Side-chain changes in an antibody Fv directed at a VRR-NUC protein

A lysine on a loop of the target, a VRR-NUC domain-containing protein from Microbacteriaceae, was engaged by both chains of the starting antibody Fv, lying against tyrosines and pairing with a glutamate. The surrounding site took in loops, helices and a strand. All structures and outcomes described here came from computation, and none was checked in the laboratory.

Target sequence: MSMGKPENYVESYLYSRVRASGGLCLKFMSSISGVPDRIVILAGRTVFVETKALGKKPRKLQLVRFNEMRVAGADVRVIDSRELVEELISELLASSSGSSTLRAVA

Starting design: VH: QVQLQESGAGLVKPSETLSLTCGVAGGSIRRGYSSWIRQPPGKGLEWIGEIHASGSANYNPSLKSRVTISVDTSKSQFSLKLSSVTAADTAVYYCARTDYNTYGYVQLPYWGQGTLVTVSS VL: DIQMTQSPSILSASVGDRVTITCRASQSDDIIFAWYQQKPGKAPTLVIYDASNLQSGVPSRFSGTESGTEFTLTISSLQPDDFATYYCQQYDDDTITFGQGTKLEIK

A model of the two together, with the target as the first chain:
Amino acid sequence: MSMGKPENYVESYLYSRVRASGGLCLKFMSSISGVPDRIVILAGRTVFVETKALGKKPRKLQLVRFNEMRVAGADVRVIDSRELVEELISELLASSSGSSTLRAVA
Amino acid sequence: QVQLQESGAGLVKPSETLSLTCGVAGGSIRRGYSSWIRQPPGKGLEWIGEIHASGSANYNPSLKSRVTISVDTSKSQFSLKLSSVTAADTAVYYCARTDYNTYGYVQLPYWGQGTLVTVSS
Amino acid sequence: DIQMTQSPSILSASVGDRVTITCRASQSDDIIFAWYQQKPGKAPTLVIYDASNLQSGVPSRFSGTESGTEFTLTISSLQPDDFATYYCQQYDDDTITFGQGTKLEIK
């Protein structure tokens, strides 16, 4: 079975597609280990994104951090394919979910 | 809401192949892993294996020689084949899924109702 | 082959009791842990994910802790709805393993 594409294959695609859609794809830096790679800001939504090689699951430290961030109210996603990048972008641009109500404050 | 539904024959003859399909609705089959779990009557849960939308699969080592899990992303379905069955393979078979975008990346928040498969002549 | 020991196999308790169920993994530091509740004739339902986080809709009387290779499910004040079979689940090295189960029954 193929292990799939390297992590940077997905991350560079995420960056390009977010930028092409009018958003920002910022590197997320923290003194605390295990945080997601990127902050995606698009269509009034802010989402933290961890990119992985195809089928690669987060390590335990990452799971702990992602869950801490989610309990604190952050939207944290794991994306391991270009198809999932497209699903994320489509979701954010649709702006029809309950989370889109914050968009009006701009 | 993610919904899972098992389907397939409930009676399989010894030495034949058990075959089940799980339909996935309300979520992306690409987002996470799809698993098969079984439970013999009155006994505990046994993980059979899992598959990613890419076709990459991981199997319980004790069953690996007899198990094939497959996925059809266009139909939003994944399937189980278990070859050379005996009475010991009689169990309720569950499909279940992770979801990368919810809490629990390798835990199984979504389960089907289960389907009993009996191995009998 | 990764082994997991769940204890006890059967736990008799009364409404209002504090109960604990324990799973112990054979090793290591990258094990991811969960707890499931199963009632007769029903699919398991996720109770605790990632060792200590409550699944949505689960009452706050349920809690999970981990210490080294030992993972504990606690119900602080047992209710009638809590009598069920509980399974721990670990994930390690692309393999999911369930504990043998604990049947929690009325004393």
């Amino acid at each position: 079975m193929s292990m799939g594409k390297p992590e940077n294959y997905v991350e560079s695609y995420l960056y390009s597609r977010v930028r092409a859609s009018g958003g920002l794809c910022l590197k997320f830096m923290s003194s605390i280990s295990g945080v997601p790679d990127r902050i995606v800001i698009l269509a009034g939504r802010t989402v933290f994104v961890e990119t992985k090689a195809l089928g690669k699951k987060p390590r335990k430290l990452q799971l702990v951090r992602f869950n801490e961030m989610r309990v604190a109210g952050a939207d944290v996603r794991v994306i391991d394919s270009r198809e999932l990048v497209e699903e994320l972008i489509s979701e954010l641009l649709a702006s029809s979910s309950g989370s889109s109500t914050l968009r009006a404050v701009a | 809401q993610v919904q899972l539904q098992e389907s397939g024959a409930g009676l399989v003859k010894p030495s034949e192949t058990l075959s089940l399909t799980c339909g996935v609705a309300g979520g992306s089959i690409r987002r996470g892993y799809s698993s098969w779990i079984r439970q013999p009557p009155g006994k505990g849960l046994e993980w059979i294996g899992e598959i990613h939308a890419s076709g990459s699969a991981n199997y319980n080592p004790s069953l690996k020689s007899r198990v094939t899990i497959s996925v059809d992303t266009s139909k939003s379905q994944f399937s189980l084949k278990l070859s050379s069955v005996t009475a010991a393979d009689t169990a309720v078979y569950y499909c279940a899924r992770t979801d990368y975008n919810t809490y629990g990346y390798v835990q199984l928040p979504y389960w089907g109702q289960g389907t009993l498969v009996t191995v009998s002549s | 082959d990764i082994q997991m020991t769940q204890s006890p196999s059967i736990l008799s308790a009364s409404v209002g009791d504090r109960v604990t169920i324990t799973c112990r993994a054979s090793q290591s530091d990258d094990i991811i842990f969960a707890w499931y509740q199963q009632k007769p004739g029903k699919a398991p339902t996720l109770v605790i994910y990632d060792a200590s986080n409550l699944q949505s809709g689960v009452p706050s009387r349920f809690s999970g802790t981990e210490s080294g290779t030992e993972f504990t499910l606690t119900i602080s004040s047992l209710q009638p709805d809590d009598f069920a079979t509980y399974y721990c689940q670990q994930y390690d090295d692309d393999t999911i393993t369930f504990g043998q189960g604990t049947k929690l029954e009325i004393k």

Binder residues carry the prefix H: or L: for the heavy or light chain, and target residues, such as that lysine, K57, carry none. Numbering runs sequentially along each chain.

The first round tried L:Y91L, replacing a CDR-L3 tyrosine that rested against K57. The result was a large predicted loss. No reliable model of the complex emerged, so the cause could not be traced to particular contacts.

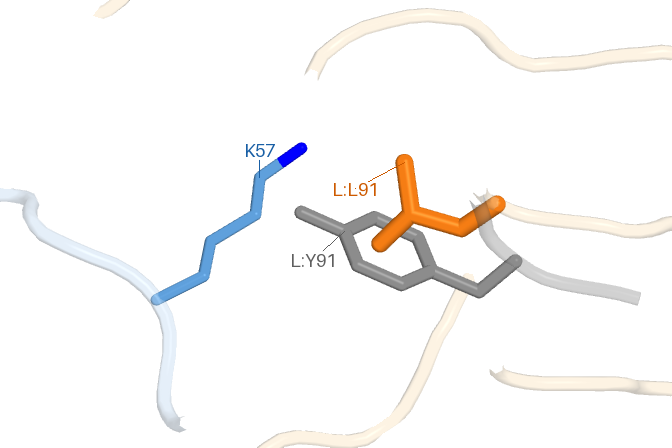
L:Y91L beside K57, with the old side chain in gray, the new one in orange and the target in blue. Here and below, any dashes link polar atoms that lie close in one sampled model; the discussion ignores those that don't recur across predictions.

Round two returned to the starting design with L:D30E/Y91E. The aspartate had formed a salt bridge with R59, and the tyrosine had touched K57. Computed binding went down sharply, and the Fv could not be placed with confidence. Nearby positive charges were evidently not enough to make this pair of glutamates suitable.

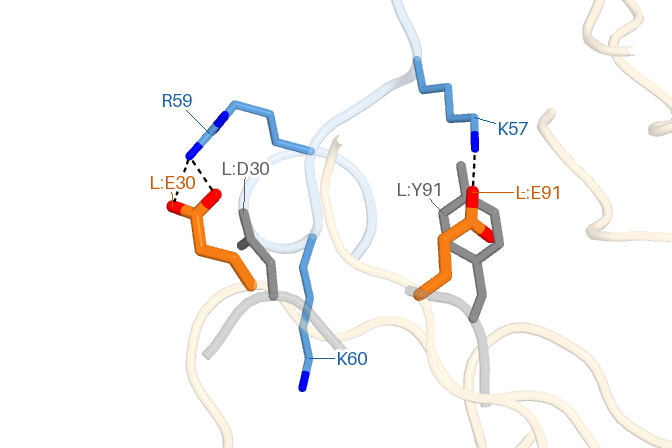
L:D30E/Y91E with target residues K57, R59 and K60.

Round three combined H:Y100V/Y103P/Y105F with L:I31A. H:Y100 had lain against V78, D80 and L84, hydrogen bonding to D80 and, through its backbone, to R70. H:Y103 had grazed N67 and R70, H:Y105 had covered P58 and V78, and the L:I31 backbone had bonded to K60. The combination was predicted to be strongly deleterious and gave no dependable structure. Shortening the well-connected H:Y100 was a plausible cause, but was never tested alone.

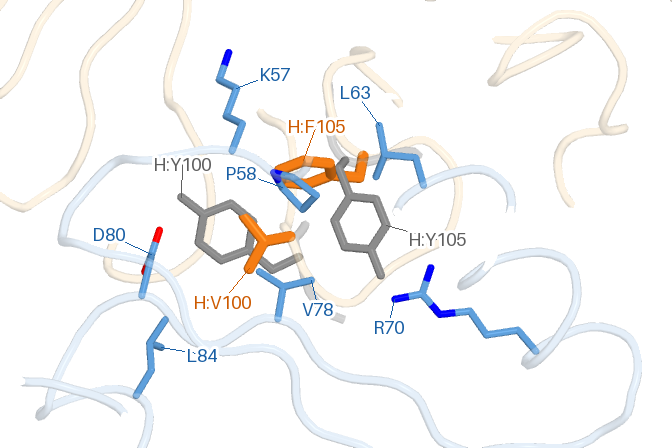
H:Y100V/Y105F among target residues including P58, V78, D80 and L84.

In round four, H:Y33N replaced a CDR-H1 tyrosine that hydrogen bonded to the G55 backbone and leaned on K57. The change was predicted to impair binding. Asparagine only brushed K57 and made no bond to G55, although L:D30 gained one to the K60 backbone. The shorter side chain probably lacked the reach to hold this loop.

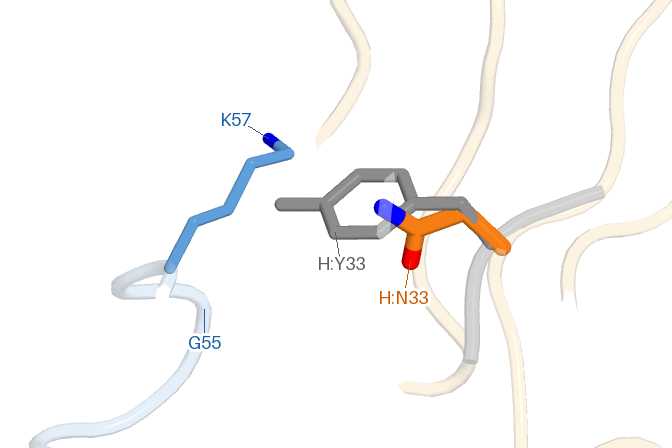
H:Y33N next to target residues G55 and K57.

Round five introduced H:N101W in CDR-H3, where the asparagine had touched only R77. Computed binding went up, and this became the best design so far. Tryptophan kept R77, extended to the helical residues L84, E87 and L88, and hydrogen bonded to the V78 backbone. An indole probably suited the spot because it can cover leucines while offering a hydrogen bond donor to the neighbouring strand.

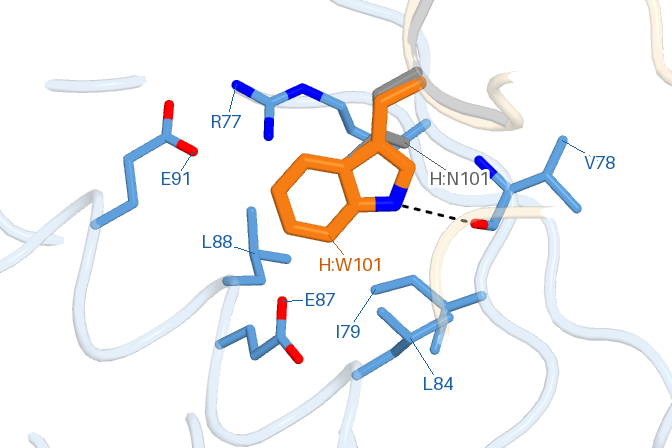
H:N101W among target residues including R77, V78, L84, E87 and L88.

Round six added H:Y105V and L:S52T. The tyrosine had contacted K57, P58 and V78, whereas the serine had no consistent partner. The pair was predicted to stabilize the complex, and both changes were carried forward. Valine sat against P58, L63 and V78, and H:Y100 gained a hydrogen bond between its own backbone and that of V78. Since L:T52 made no lasting contact, a closer fit of valine to this nonpolar patch was the likelier explanation, though the changes were not separated.

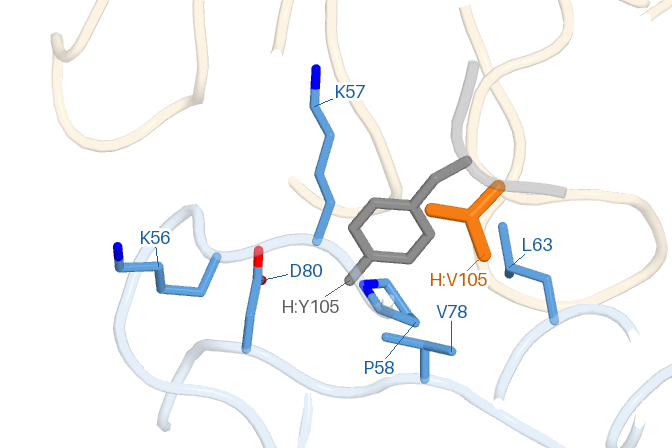
H:Y105V with target residues including K57, P58, L63 and V78.

Round seven tested H:R31N. This arginine, originally paired with E87, now rested on L84. The change brought a predicted loss. Asparagine scarcely reached L84, H:V105 exchanged L63 for K57, and L:D30 formed a salt bridge with R59. Poorer cover of the leucines may have mattered in this background.

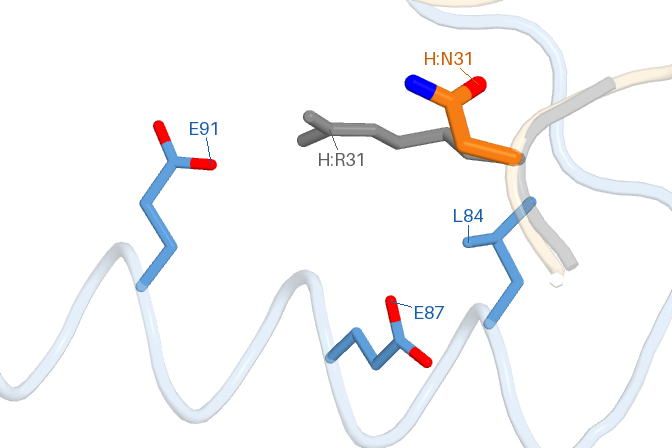
H:R31N near target residues L84, E87 and E91.

In round eight, L:D30N/Y91S altered an aspartate that skimmed K60 and the tyrosine against K57. The pair was predicted to be neutral and was not retained. L:N30 still skimmed K60, while L:S91 had no regular partner. K57 lost a salt bridge with L:D94 but gained a hydrogen bond to the L:D93 backbone, which may have compensated. The ring of L:Y91 thus appeared dispensable here.

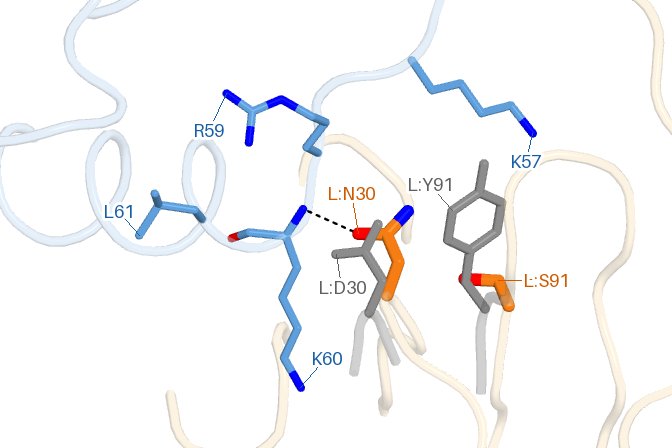
L:D30N/Y91S with target residues K57, R59, K60 and L61.

Round nine made the change H:R30N at an arginine lying along E83 and L84. Computed binding stayed about level, and the arginine was kept. Asparagine preserved those contacts and added a hydrogen bond to E87. Elsewhere H:V106 met K57 and H:Y100 lost its backbone bond to V78, so gains and losses may have cancelled.

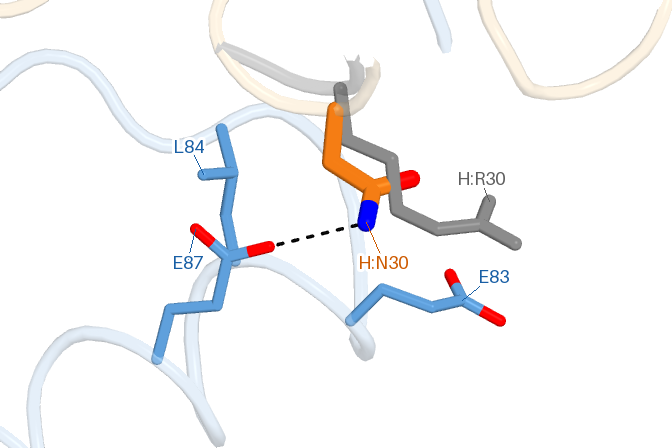
H:R30N beside target residues E83, L84 and E87.

Round ten examined H:S28K, replacing a serine hydrogen bonded to E87. This was predicted to destabilize the complex. Lysine lay against E87 with neither a hydrogen bond nor a salt bridge, suggesting that a short, well-placed donor served this glutamate better than a long side chain of opposite charge.

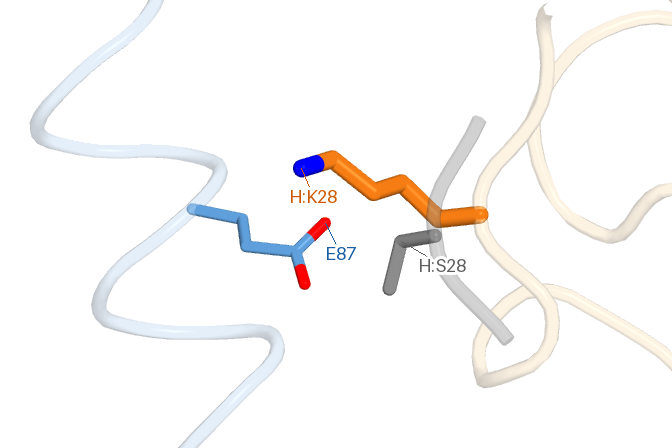
H:S28K next to target residue E87.

Round eleven joined H:Y33S/W101K to L:I32W/Y91Q. Both tyrosines had flanked K57, with H:Y33 also bonding to G55; H:W101 had spanned R77, V78, L84, E87 and L88; and L:I32 had touched K60 and L63. Computed binding fell steeply, and no trustworthy arrangement was found. Removing H:Y33 and H:W101 probably contributed, given rounds four and five, but individual shares could not be assigned.

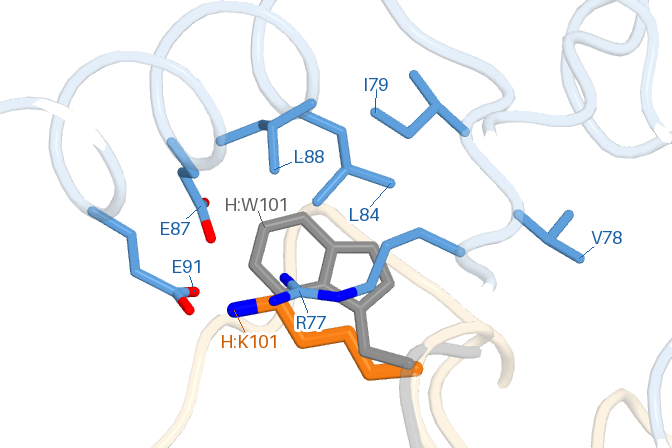
H:W101K, overlaid on the earlier design's pose, near target residues including R77, L84, E87 and L88.

Round twelve comprised H:R30N/R31K/T102L/G104D. Both arginines had contacted L84, H:R30 also met E83, and H:T102 and H:G104 lay at the fringe of R70. A large predicted loss followed, with the placement of the Fv left uncertain. Because H:R30N alone had been neutral, suspicion fell on the other changes or their combination.

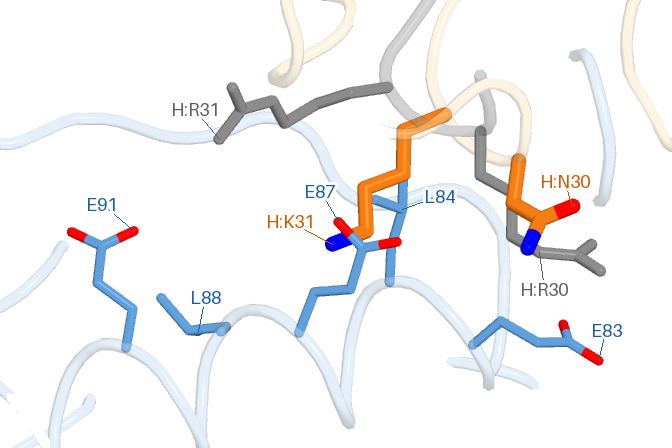
H:R30N/R31K, superimposed on the earlier design's pose, with target residues including E83, L84 and E87.

In round thirteen, L:D30Q/D94T replaced one aspartate that grazed K60 and another that formed a salt bridge with K57. Computed binding went down. Glutamine remained marginal, threonine made no persistent contact, and H:R31 came away from L84. Losing the charge beside K57 was a reasonable explanation, since no substitute bond appeared as it had in round eight, but neither change was isolated.

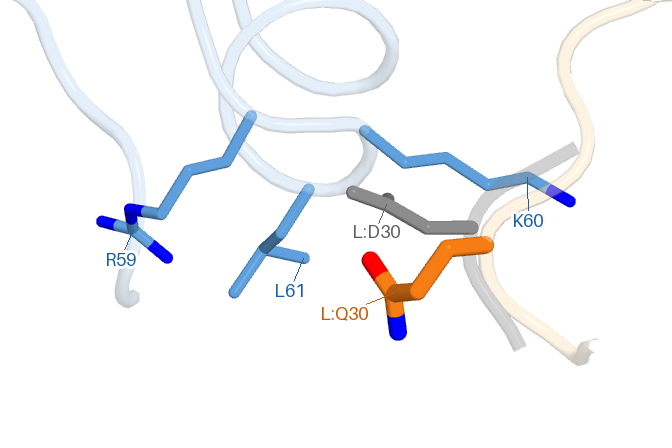
L:D30Q near target residues R59, K60 and L61.

Round fourteen combined H:R31N/S56I/Y103P with L:N53Y. H:R31 had rested on L84, H:S56 had lacked a stable contact, H:Y103 had just reached R70, and L:N53 had hydrogen bonded to N67. The set was predicted to be beneficial and became the best design so far. H:N31 kept L84, H:I56 met L54, H:P103 settled against R70, and L:Y53 lay on N67, which now hydrogen bonded to L:D50. H:V106 gained K57, while H:R30 and H:Y100 left L84. Added packing across the site probably outweighed these losses, although no single change could be credited, and H:R31N alone had been unfavourable.

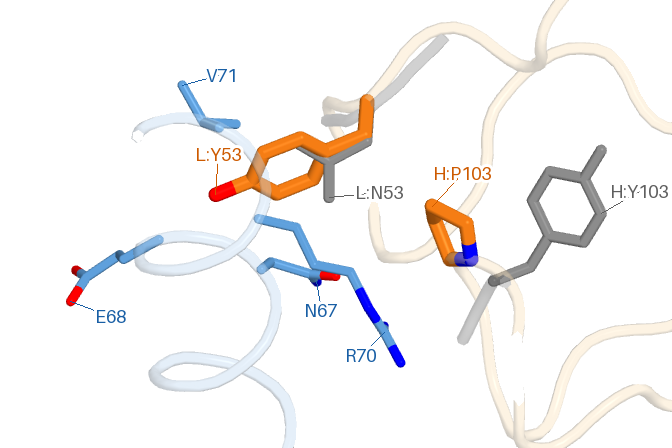
L:N53Y and H:Y103P with target residues N67, E68, R70 and V71.

Round fifteen applied H:H52R/I56M/G104K and L:Y53K. The histidine had fitted against L54, G55 and D80, hydrogen bonding to D80; H:I56 had touched L54; H:G104 had brushed N67 and R70; and L:Y53 had covered N67. The changes were predicted to impair binding severely, leaving no credible complex to inspect. Long cationic side chains may have been hard to accommodate at a site already rich in lysine and arginine.

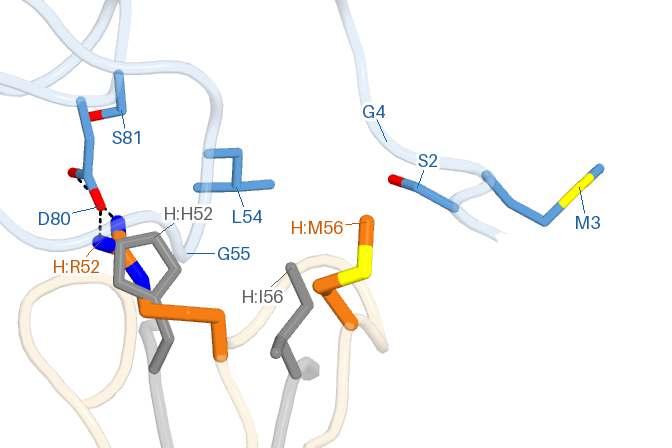
H:H52R/I56M among target residues including L54, G55 and D80.

Round sixteen tried L:Y49W at a framework tyrosine in marginal contact with N67. The change was predicted to destabilize the complex greatly. Tryptophan made fuller contact with N67, but H:N31 parted from L84 and H:V105 from V78. The larger ring may have shifted the Fv at the expense of heavy-chain packing, although these differences only partly explained so large an effect.

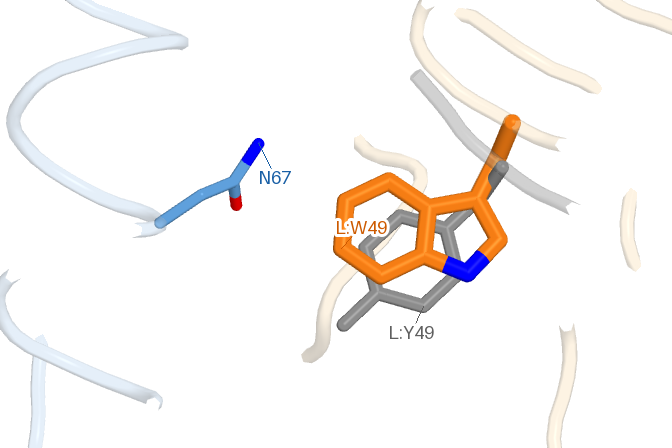
L:Y49W beside target residue N67.

The best design overall was that of round fourteen, carrying H:R31N/S56I/N101W/Y103P/Y105V and L:S52T/N53Y. It showed a large predicted gain over the start, with a confidently modelled interface.

Final design: VH: QVQLQESGAGLVKPSETLSLTCGVAGGSIRNGYSSWIRQPPGKGLEWIGEIHASGIANYNPSLKSRVTISVDTSKSQFSLKLSSVTAADTAVYYCARTDYWTPGVVQLPYWGQGTLVTVSS VL: DIQMTQSPSILSASVGDRVTITCRASQSDDIIFAWYQQKPGKAPTLVIYDATYLQSGVPSRFSGTESGTEFTLTISSLQPDDFATYYCQQYDDDTITFGQGTKLEIK

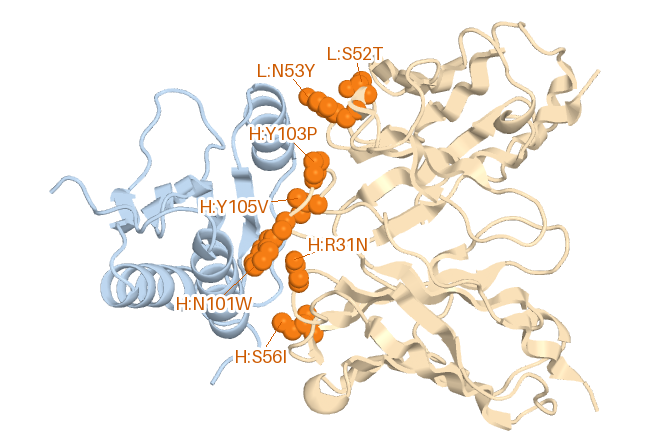
The whole final complex, with the target in pale blue, the binder in pale orange and side chains that differ from the start as orange spheres.

Taken together, the predictions favoured a CDR-H3 fitted to the strand around V78. The clearest preference was for tryptophan at H:101, bridging that strand and the helix bearing L84 and L88, next to H:Y100 bonded to V78 and D80. Compact nonpolar residues at H:105, H:103 and H:56, facing the P58 and L63 patch, R70 and L54 respectively, were favoured only as parts of combinations, as was a tyrosine at L:53 against N67. The loop bearing K57 was held by the ring of H:Y33 and the acidic H:E50 and L:D94, while E87 was better served by serine than by lysine at H:28. H:H52 at D80, and L:I31, L:I32 and L:E66 at K60, completed the main contacts.

The predictions disfavoured shortening H:Y33, enlarging L:Y49 and placing leucine at L:91, although serine there was tolerated in a later background. They also argued against replacing several established contact residues at once, or adding a charge merely because its opposite lay nearby.